Substitutions in a minibinder directed at a DtxR-type protein

The target is an HTH dtxR-type domain-containing protein from unclassified Bacillota, possibly represented here by a single domain.

Target sequence: MKYQESSEMYIKTIYMLEKDHGHVHITDLSRVLNVTKPSVTKATELLKNRGLLDKEGYGPVKLTEEGRIMAEQIMNRHEIIAKCLRKTLNLSEEEVEENACRMEHIVTDAMVDAMAEILKCDEGDGNE

Starting binder sequence: MNAAEFEQRRRELIEDIAAMRVSIAMIGVWIARLPPGSRRRRRLERLRRRSRRELRRMERALQ

In silico complex, binder last:
Amino acid sequence: MKYQESSEMYIKTIYMLEKDHGHVHITDLSRVLNVTKPSVTKATELLKNRGLLDKEGYGPVKLTEEGRIMAEQIMNRHEIIAKCLRKTLNLSEEEVEENACRMEHIVTDAMVDAMAEILKCDEGDGNE
Amino acid sequence: MNAAEFEQRRRELIEDIAAMRVSIAMIGVWIARLPPGSRRRRRLERLRRRSRRELRRMERALQ
């Protein structure tokens, strides 16, 4: 199993749970992500070694400042993609969310920047 | 790689291909809305060409 391809999913999930509950435990991640506790332990240890989260023994996990910056970039990327999908294609909200999640890890930064730029122009119809 | 891992990666690639096709279609809609010859349109046309090349790579990897 390749935990590095799942890194963004873990980071995003920890960010959201931290925001909602303040502390994130291995059991929370196992439940939310529907993966085994040993898998969560391995993934979080890898992320700790990369400097993206802190954990002490069996206590809660917490994003570092670098981890939080990455999470915010991932969350912003999702929102840009979702908005662009809504404005472009006639999709249900469920379909928008599903497609935005899939696209997050396959689109380039250049593509997301282009989407954001287009959204700014479209939102400016009533403003300058 | 065992059979379960291979099948999971194949399913992930199928999903990635589908998402790439959606991305390319979306780019096409925006290209059509932009003025011919504009900087933004040329940028999107380049990104669409790059995405189409990547899609072909992904499709070949699936076979």
């Amino acid at each position: 199993m390749k935990y590095q391809e799942s890194s963004e999913m873990y980071i995003k999930t920890i960010y959201m749970l931290e925001k909602d509950h303040g502390h994130v435990h291995i059991t929370d991640l196992s439940r939310v992500l529907n993966v085994t506790k040993p898998s969560v332990t391995k993934a979080t240890e890898l992320l700790k070694n990369r400097g993206l989260l802190d954990k002490e023994g069996y206590g809660p996990v917490k994003l570092t400042e670098e981890g939080r910056i990455m999470a915010e970039q991932i969350m912003n990327r999702h929102e840009i993609i979702a908005k662009c999908l809504r404005k472009t294609l006639n999709l249900s909200e469920e379909e928008v969310e599903e497609n935005a999640c899939r696209m997050e890890h396959i689109v380039t930064d250049a593509m997301v920047d282009a989407m954001a730029e287009i959204l700014k122009c479209d939102e400016g119809d009533g403003n300058e | 790689m065992n059979a379960a891992e291979f099948e999971q990666r194949r399913r992930e690639l199928i999903e990635d291909i589908a998402a790439m096709r959606v991305s390319i279609a979306m780019i096409g809609v925006w290209i059509a809305r932009l003025p011919p010859g504009s900087r933004r349109r040329r940028r999107l046309e380049r990104l669409r060409r790059r995405s189409r090349r990547e899609l072909r790579r992904m499709e070949r990897a699936l076979q």

All structures and effects on binding described here come from computed models of the complex, not from measurement.

Assuming the starting binder acquires E15L+R48Q, the complex is predicted to be more stable. E15, on the first helix, only grazes target R102, whereas L15 packs against it, and binder E12 and D16 gain salt bridges to the same arginine. Leucine may support the arginine's aliphatic stem while the acids pair with its charged tip. Position 48, on the second helix, has no lasting contact either way, though its share cannot be separated. This mutant becomes the reference, the best design so far.

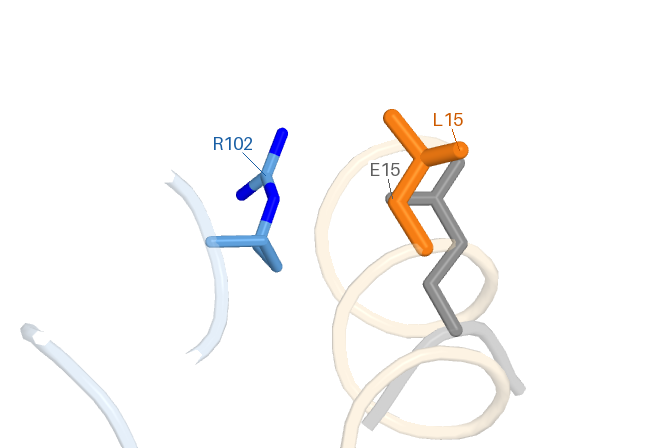
E15L beside target R102, with the old side chain in gray, the new one in orange and target residues in blue. Here and below, any dashes link polar atoms that lie close in one sampled model; the description keeps to bonds found in a majority of the models.

The predicted outcome of M20P+R33K is a large loss. In the reference, M20 packs on target I106 and R33 brushes target K87, but the mutant cannot be placed reliably. Proline probably distorts the first helix while removing a hydrophobic contact, although the milder lysine substitution may contribute.

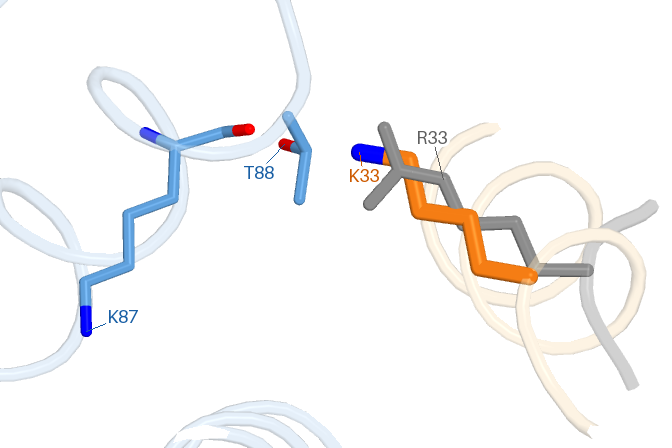
R33K near target K87 and T88.

Calculations indicate that E12L strongly disfavors complex formation. Leucine cannot make the salt bridge that E12 forms with target R102, and no dependable binding mode remains. The nonpolar side chain accepted at position 15 thus seems unsuitable a helical turn away, where charge appears to matter.

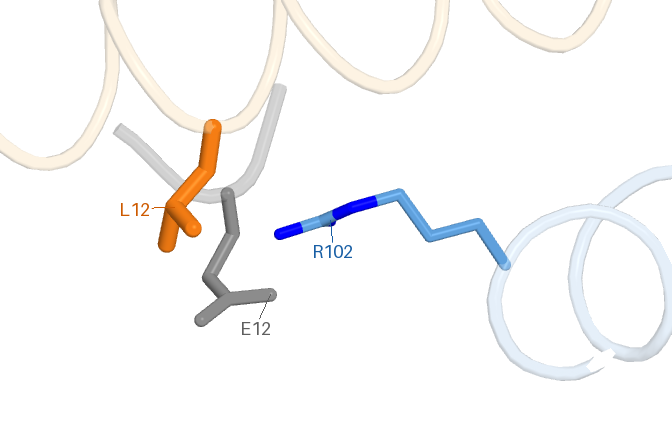
E12L and target R102.

With W30Q, the binder is predicted to hold the target far more loosely. W30 lies against target T88, I118 and D122, while the mutant's position is uncertain. The smaller, polar glutamine presumably cannot replace the broad packing surface of the indole ring.

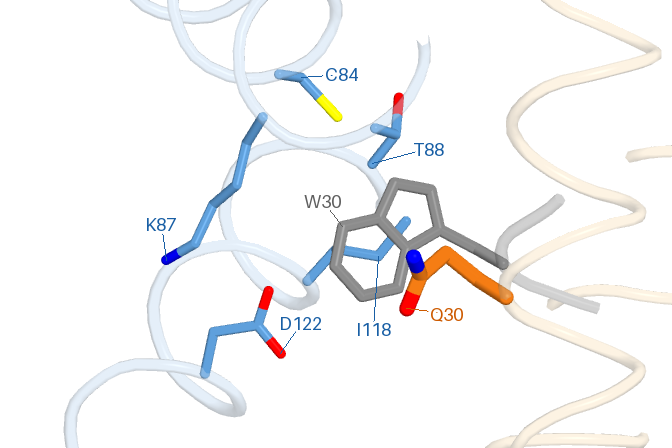
W30Q among target C84, K87, T88, I118 and D122.

R9K+L44I is expected to weaken binding. Position 9 makes no persistent contact with either side chain. On the second helix, I44 keeps the packing of L44 on target I118 and adds target A114, so the contacts do not explain the decline. Isoleucine's lower helix propensity is one possible cause.

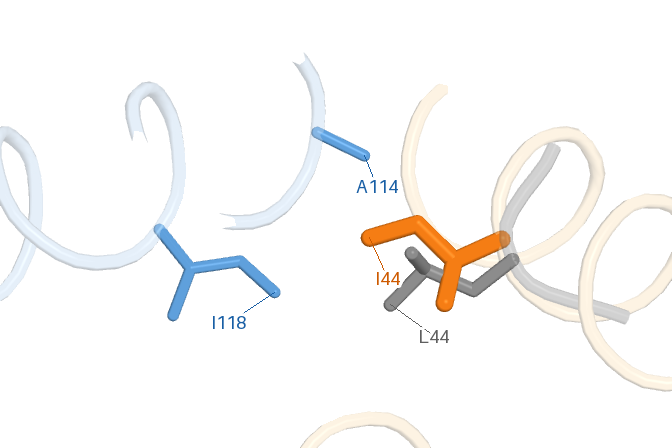
L44I with target A114 and I118.

When V22I+R43H is applied, the modelled interaction weakens. Position 22 shifts from target N99 to M103. The shorter, largely neutral H43 loses both the salt bridge of R43 to target E117 and its packing on A114, and binder W30 no longer packs on target T88. The missing charge pair is a plausible cause, but neither substitution is isolated.

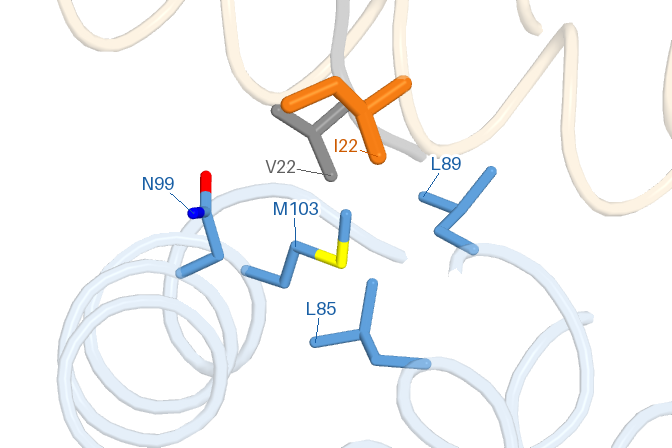
V22I near target L85, L89, N99 and M103.

If the binder acquires M26L, the complex is predicted to be much less stable. M26 sits among target C84, L85, T88 and M115, and the leucine mutant finds no convincing placement. Since both residues are hydrophobic, shape probably decides the matter, with the flexible, unbranched methionine fitting where a forked side chain does not.

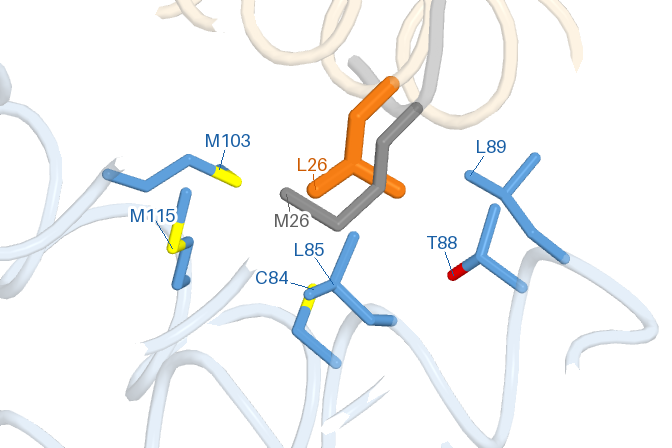
M26L amid target C84, L85, T88, L89, M103 and M115.

For E12H+A19M, the computed result is a severe loss of engagement. Both original residues meet target R102, E12 through a salt bridge and A19 through packing, and the mutant's arrangement is unresolved. Removing the acid may suffice, as E12L suggests, so crowding by methionine remains conjecture.

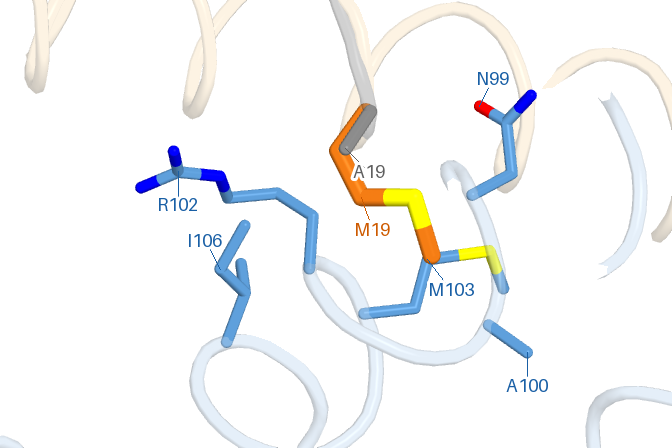
A19M, superimposed on the reference pose, near target N99, R102, M103 and I106.

The calculations suggest that V29L heavily disfavors association. V29 packs on target T88, whereas the mutant yields no trustworthy complex. Leucine's extra reach may be too much for a closely fitting contact.

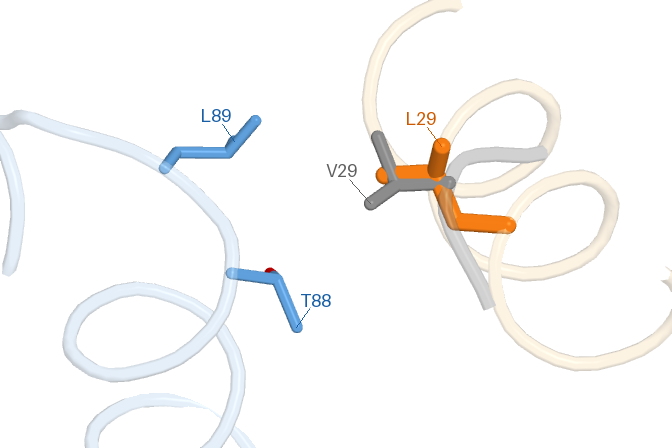
V29L beside target T88 and L89.

Once I27V is adopted, the binder is predicted to bind more tightly. Both residues pack on target M111, so the contacts leave the gain unexplained, although shedding a methylene group might let the helix settle more comfortably. I27V joins E15L+R48Q in the reference.

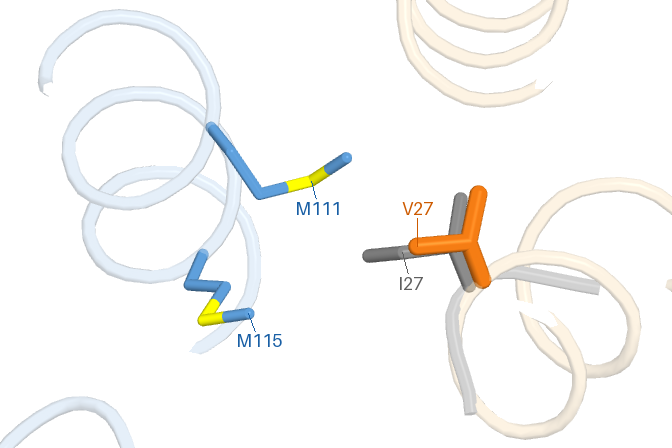
I27V with target M111 and M115.

L15T+M26R is expected to weaken binding sharply. In the reference, L15 packs on target R102 and M26 on target C84, L85, T88, L89 and M115. The mutant cannot be positioned with any assurance. Burying a charge in the largely nonpolar site of M26 is probably costly, and threonine offers less packing surface than leucine.

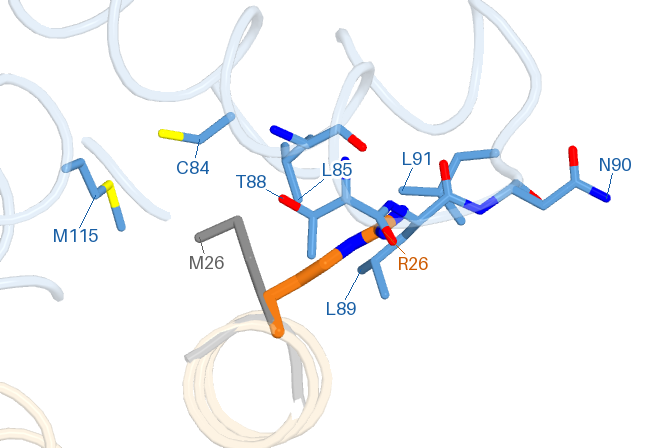
M26R, overlaid on the reference pose, among target C84, L85, T88, L89 and M115.

With D16Q+A19I, predicted contact with the target deteriorates greatly. D16 forms salt bridges with target K2 and R102 and packs on I106, while A19 rests on target R102. The mutant has no credible bound arrangement. Glutamine forfeits the charge and isoleucine adds bulk, and either could be responsible.

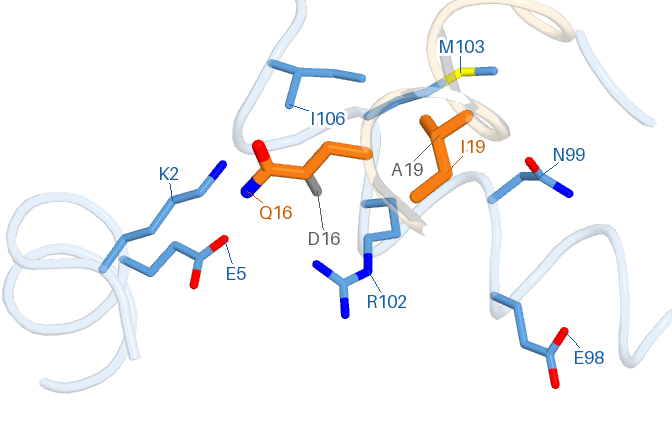
D16Q+A19I, set on the reference pose, near target K2, N99, R102, M103 and I106.

Assuming the binder takes on S23L+R50D, the modelled complex is more stable. S23 contacts only target M103, whereas L23 also reaches V107 and M111. Filling this hydrophobic patch plausibly outweighs the loss of packing between binder M26 and target M115, and between binder L44 and target I118. Position 50 makes no sustained contact before or after, though its charge reversal may contribute. Both substitutions enter the reference.

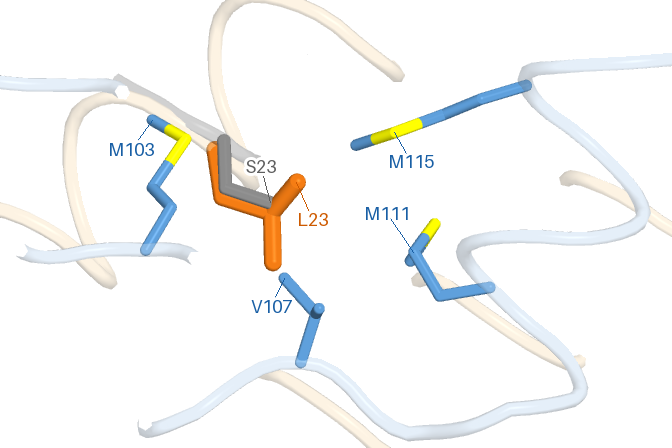
S23L with target M103, V107, M111 and M115.

The predicted effect of A19V+M26L is a large loss. A19 packs on target R102 and M26 on target C84, L85 and T88, but the mutant's placement is unreliable. M26L alone had a similar effect in an earlier reference, so little can be concluded about valine.

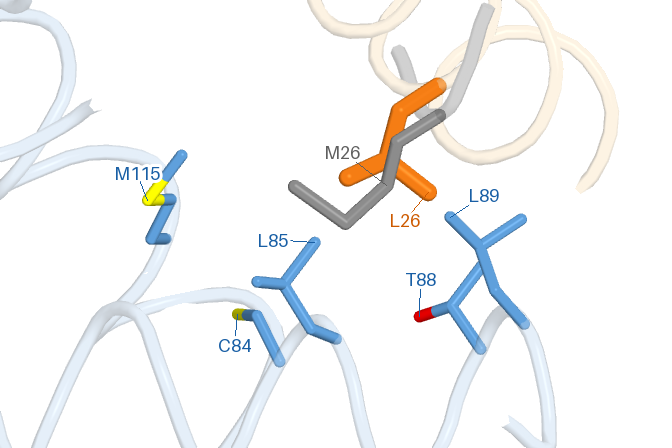
M26L near target C84, L85, T88, L89 and M115.

Calculations indicate that V22S+L23D strongly disfavors the complex. V22 packs on target M103, and L23 on target M103, V107 and M111. No well-defined binding mode survives, probably because a hydroxyl and a carboxylate are poor partners for this nonpolar surface.

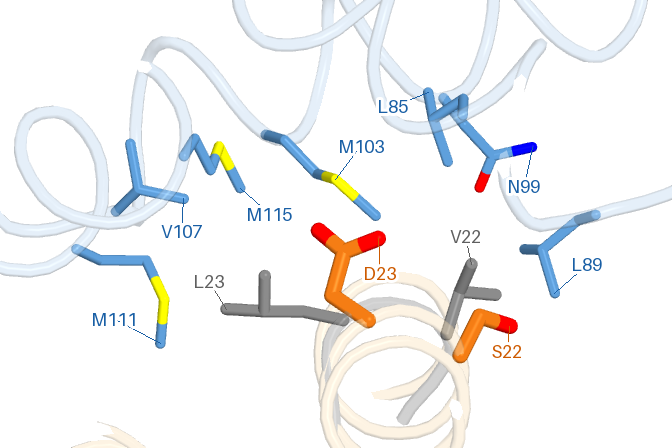
V22S+L23D, mapped onto the reference pose, near target L85, L89, M103, V107 and M111.

Once Q8F+L23Y is introduced, the binder is predicted to bind far more loosely. Position 8 has no stable contact with either side chain. Y23 retains target M103 and M111 but exchanges V107 for M115. Binder M26 regains target M115, while binder V27 loses target M111. The bulky ring may displace its neighbors, although an effect of F8 cannot be excluded.

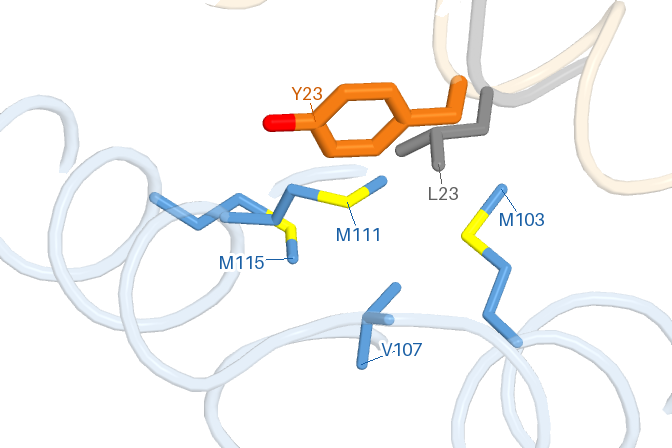
L23Y among target M103, V107, M111 and M115.

The best design overall therefore carries E15L+S23L+I27V+R48Q+R50D. It is predicted to bind far better than the starting binder, and its interface is modelled with confidence.

Final binder sequence: MNAAEFEQRRRELILDIAAMRVLIAMVGVWIARLPPGSRRRRRLERLQRDSRRELRRMERALQ

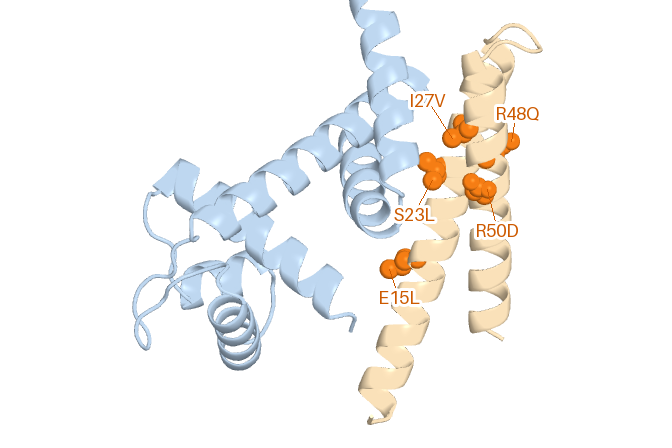
The final complex, with the target in pale blue, the binder in pale orange and side chains that differ from the start as orange spheres.

Against this target, the predictions favor a first helix that pairs acidic residues with closely fitted hydrophobic ones. Around target R102, they favor acids at binder positions 12 and 16, leucine at 15 and alanine at 19, with only position 12 tested alone. The target's nonpolar stretch of M103, I106, V107 and M111 suits binder M20, V22, L23 and V27. Further along, binder M26, V29 and W30 gather around target T88, with M26 also meeting target C84 and L85, and W30 reaching target C84, M115 and I118. On the binder's second helix, R43 pairs with target E117, L47 packs on target A110 and M111, and R40 rests on target C121.

The models argue most directly against leucine at binder positions 12, 26 and 29 and glutamine at 30. Paired substitutions also caution against proline at 20, charge at 23 or 26, tyrosine at 23 and loss of the arginine at 43. Within the hydrophobic interface, the predictions appear to reward the right size and shape more than added bulk.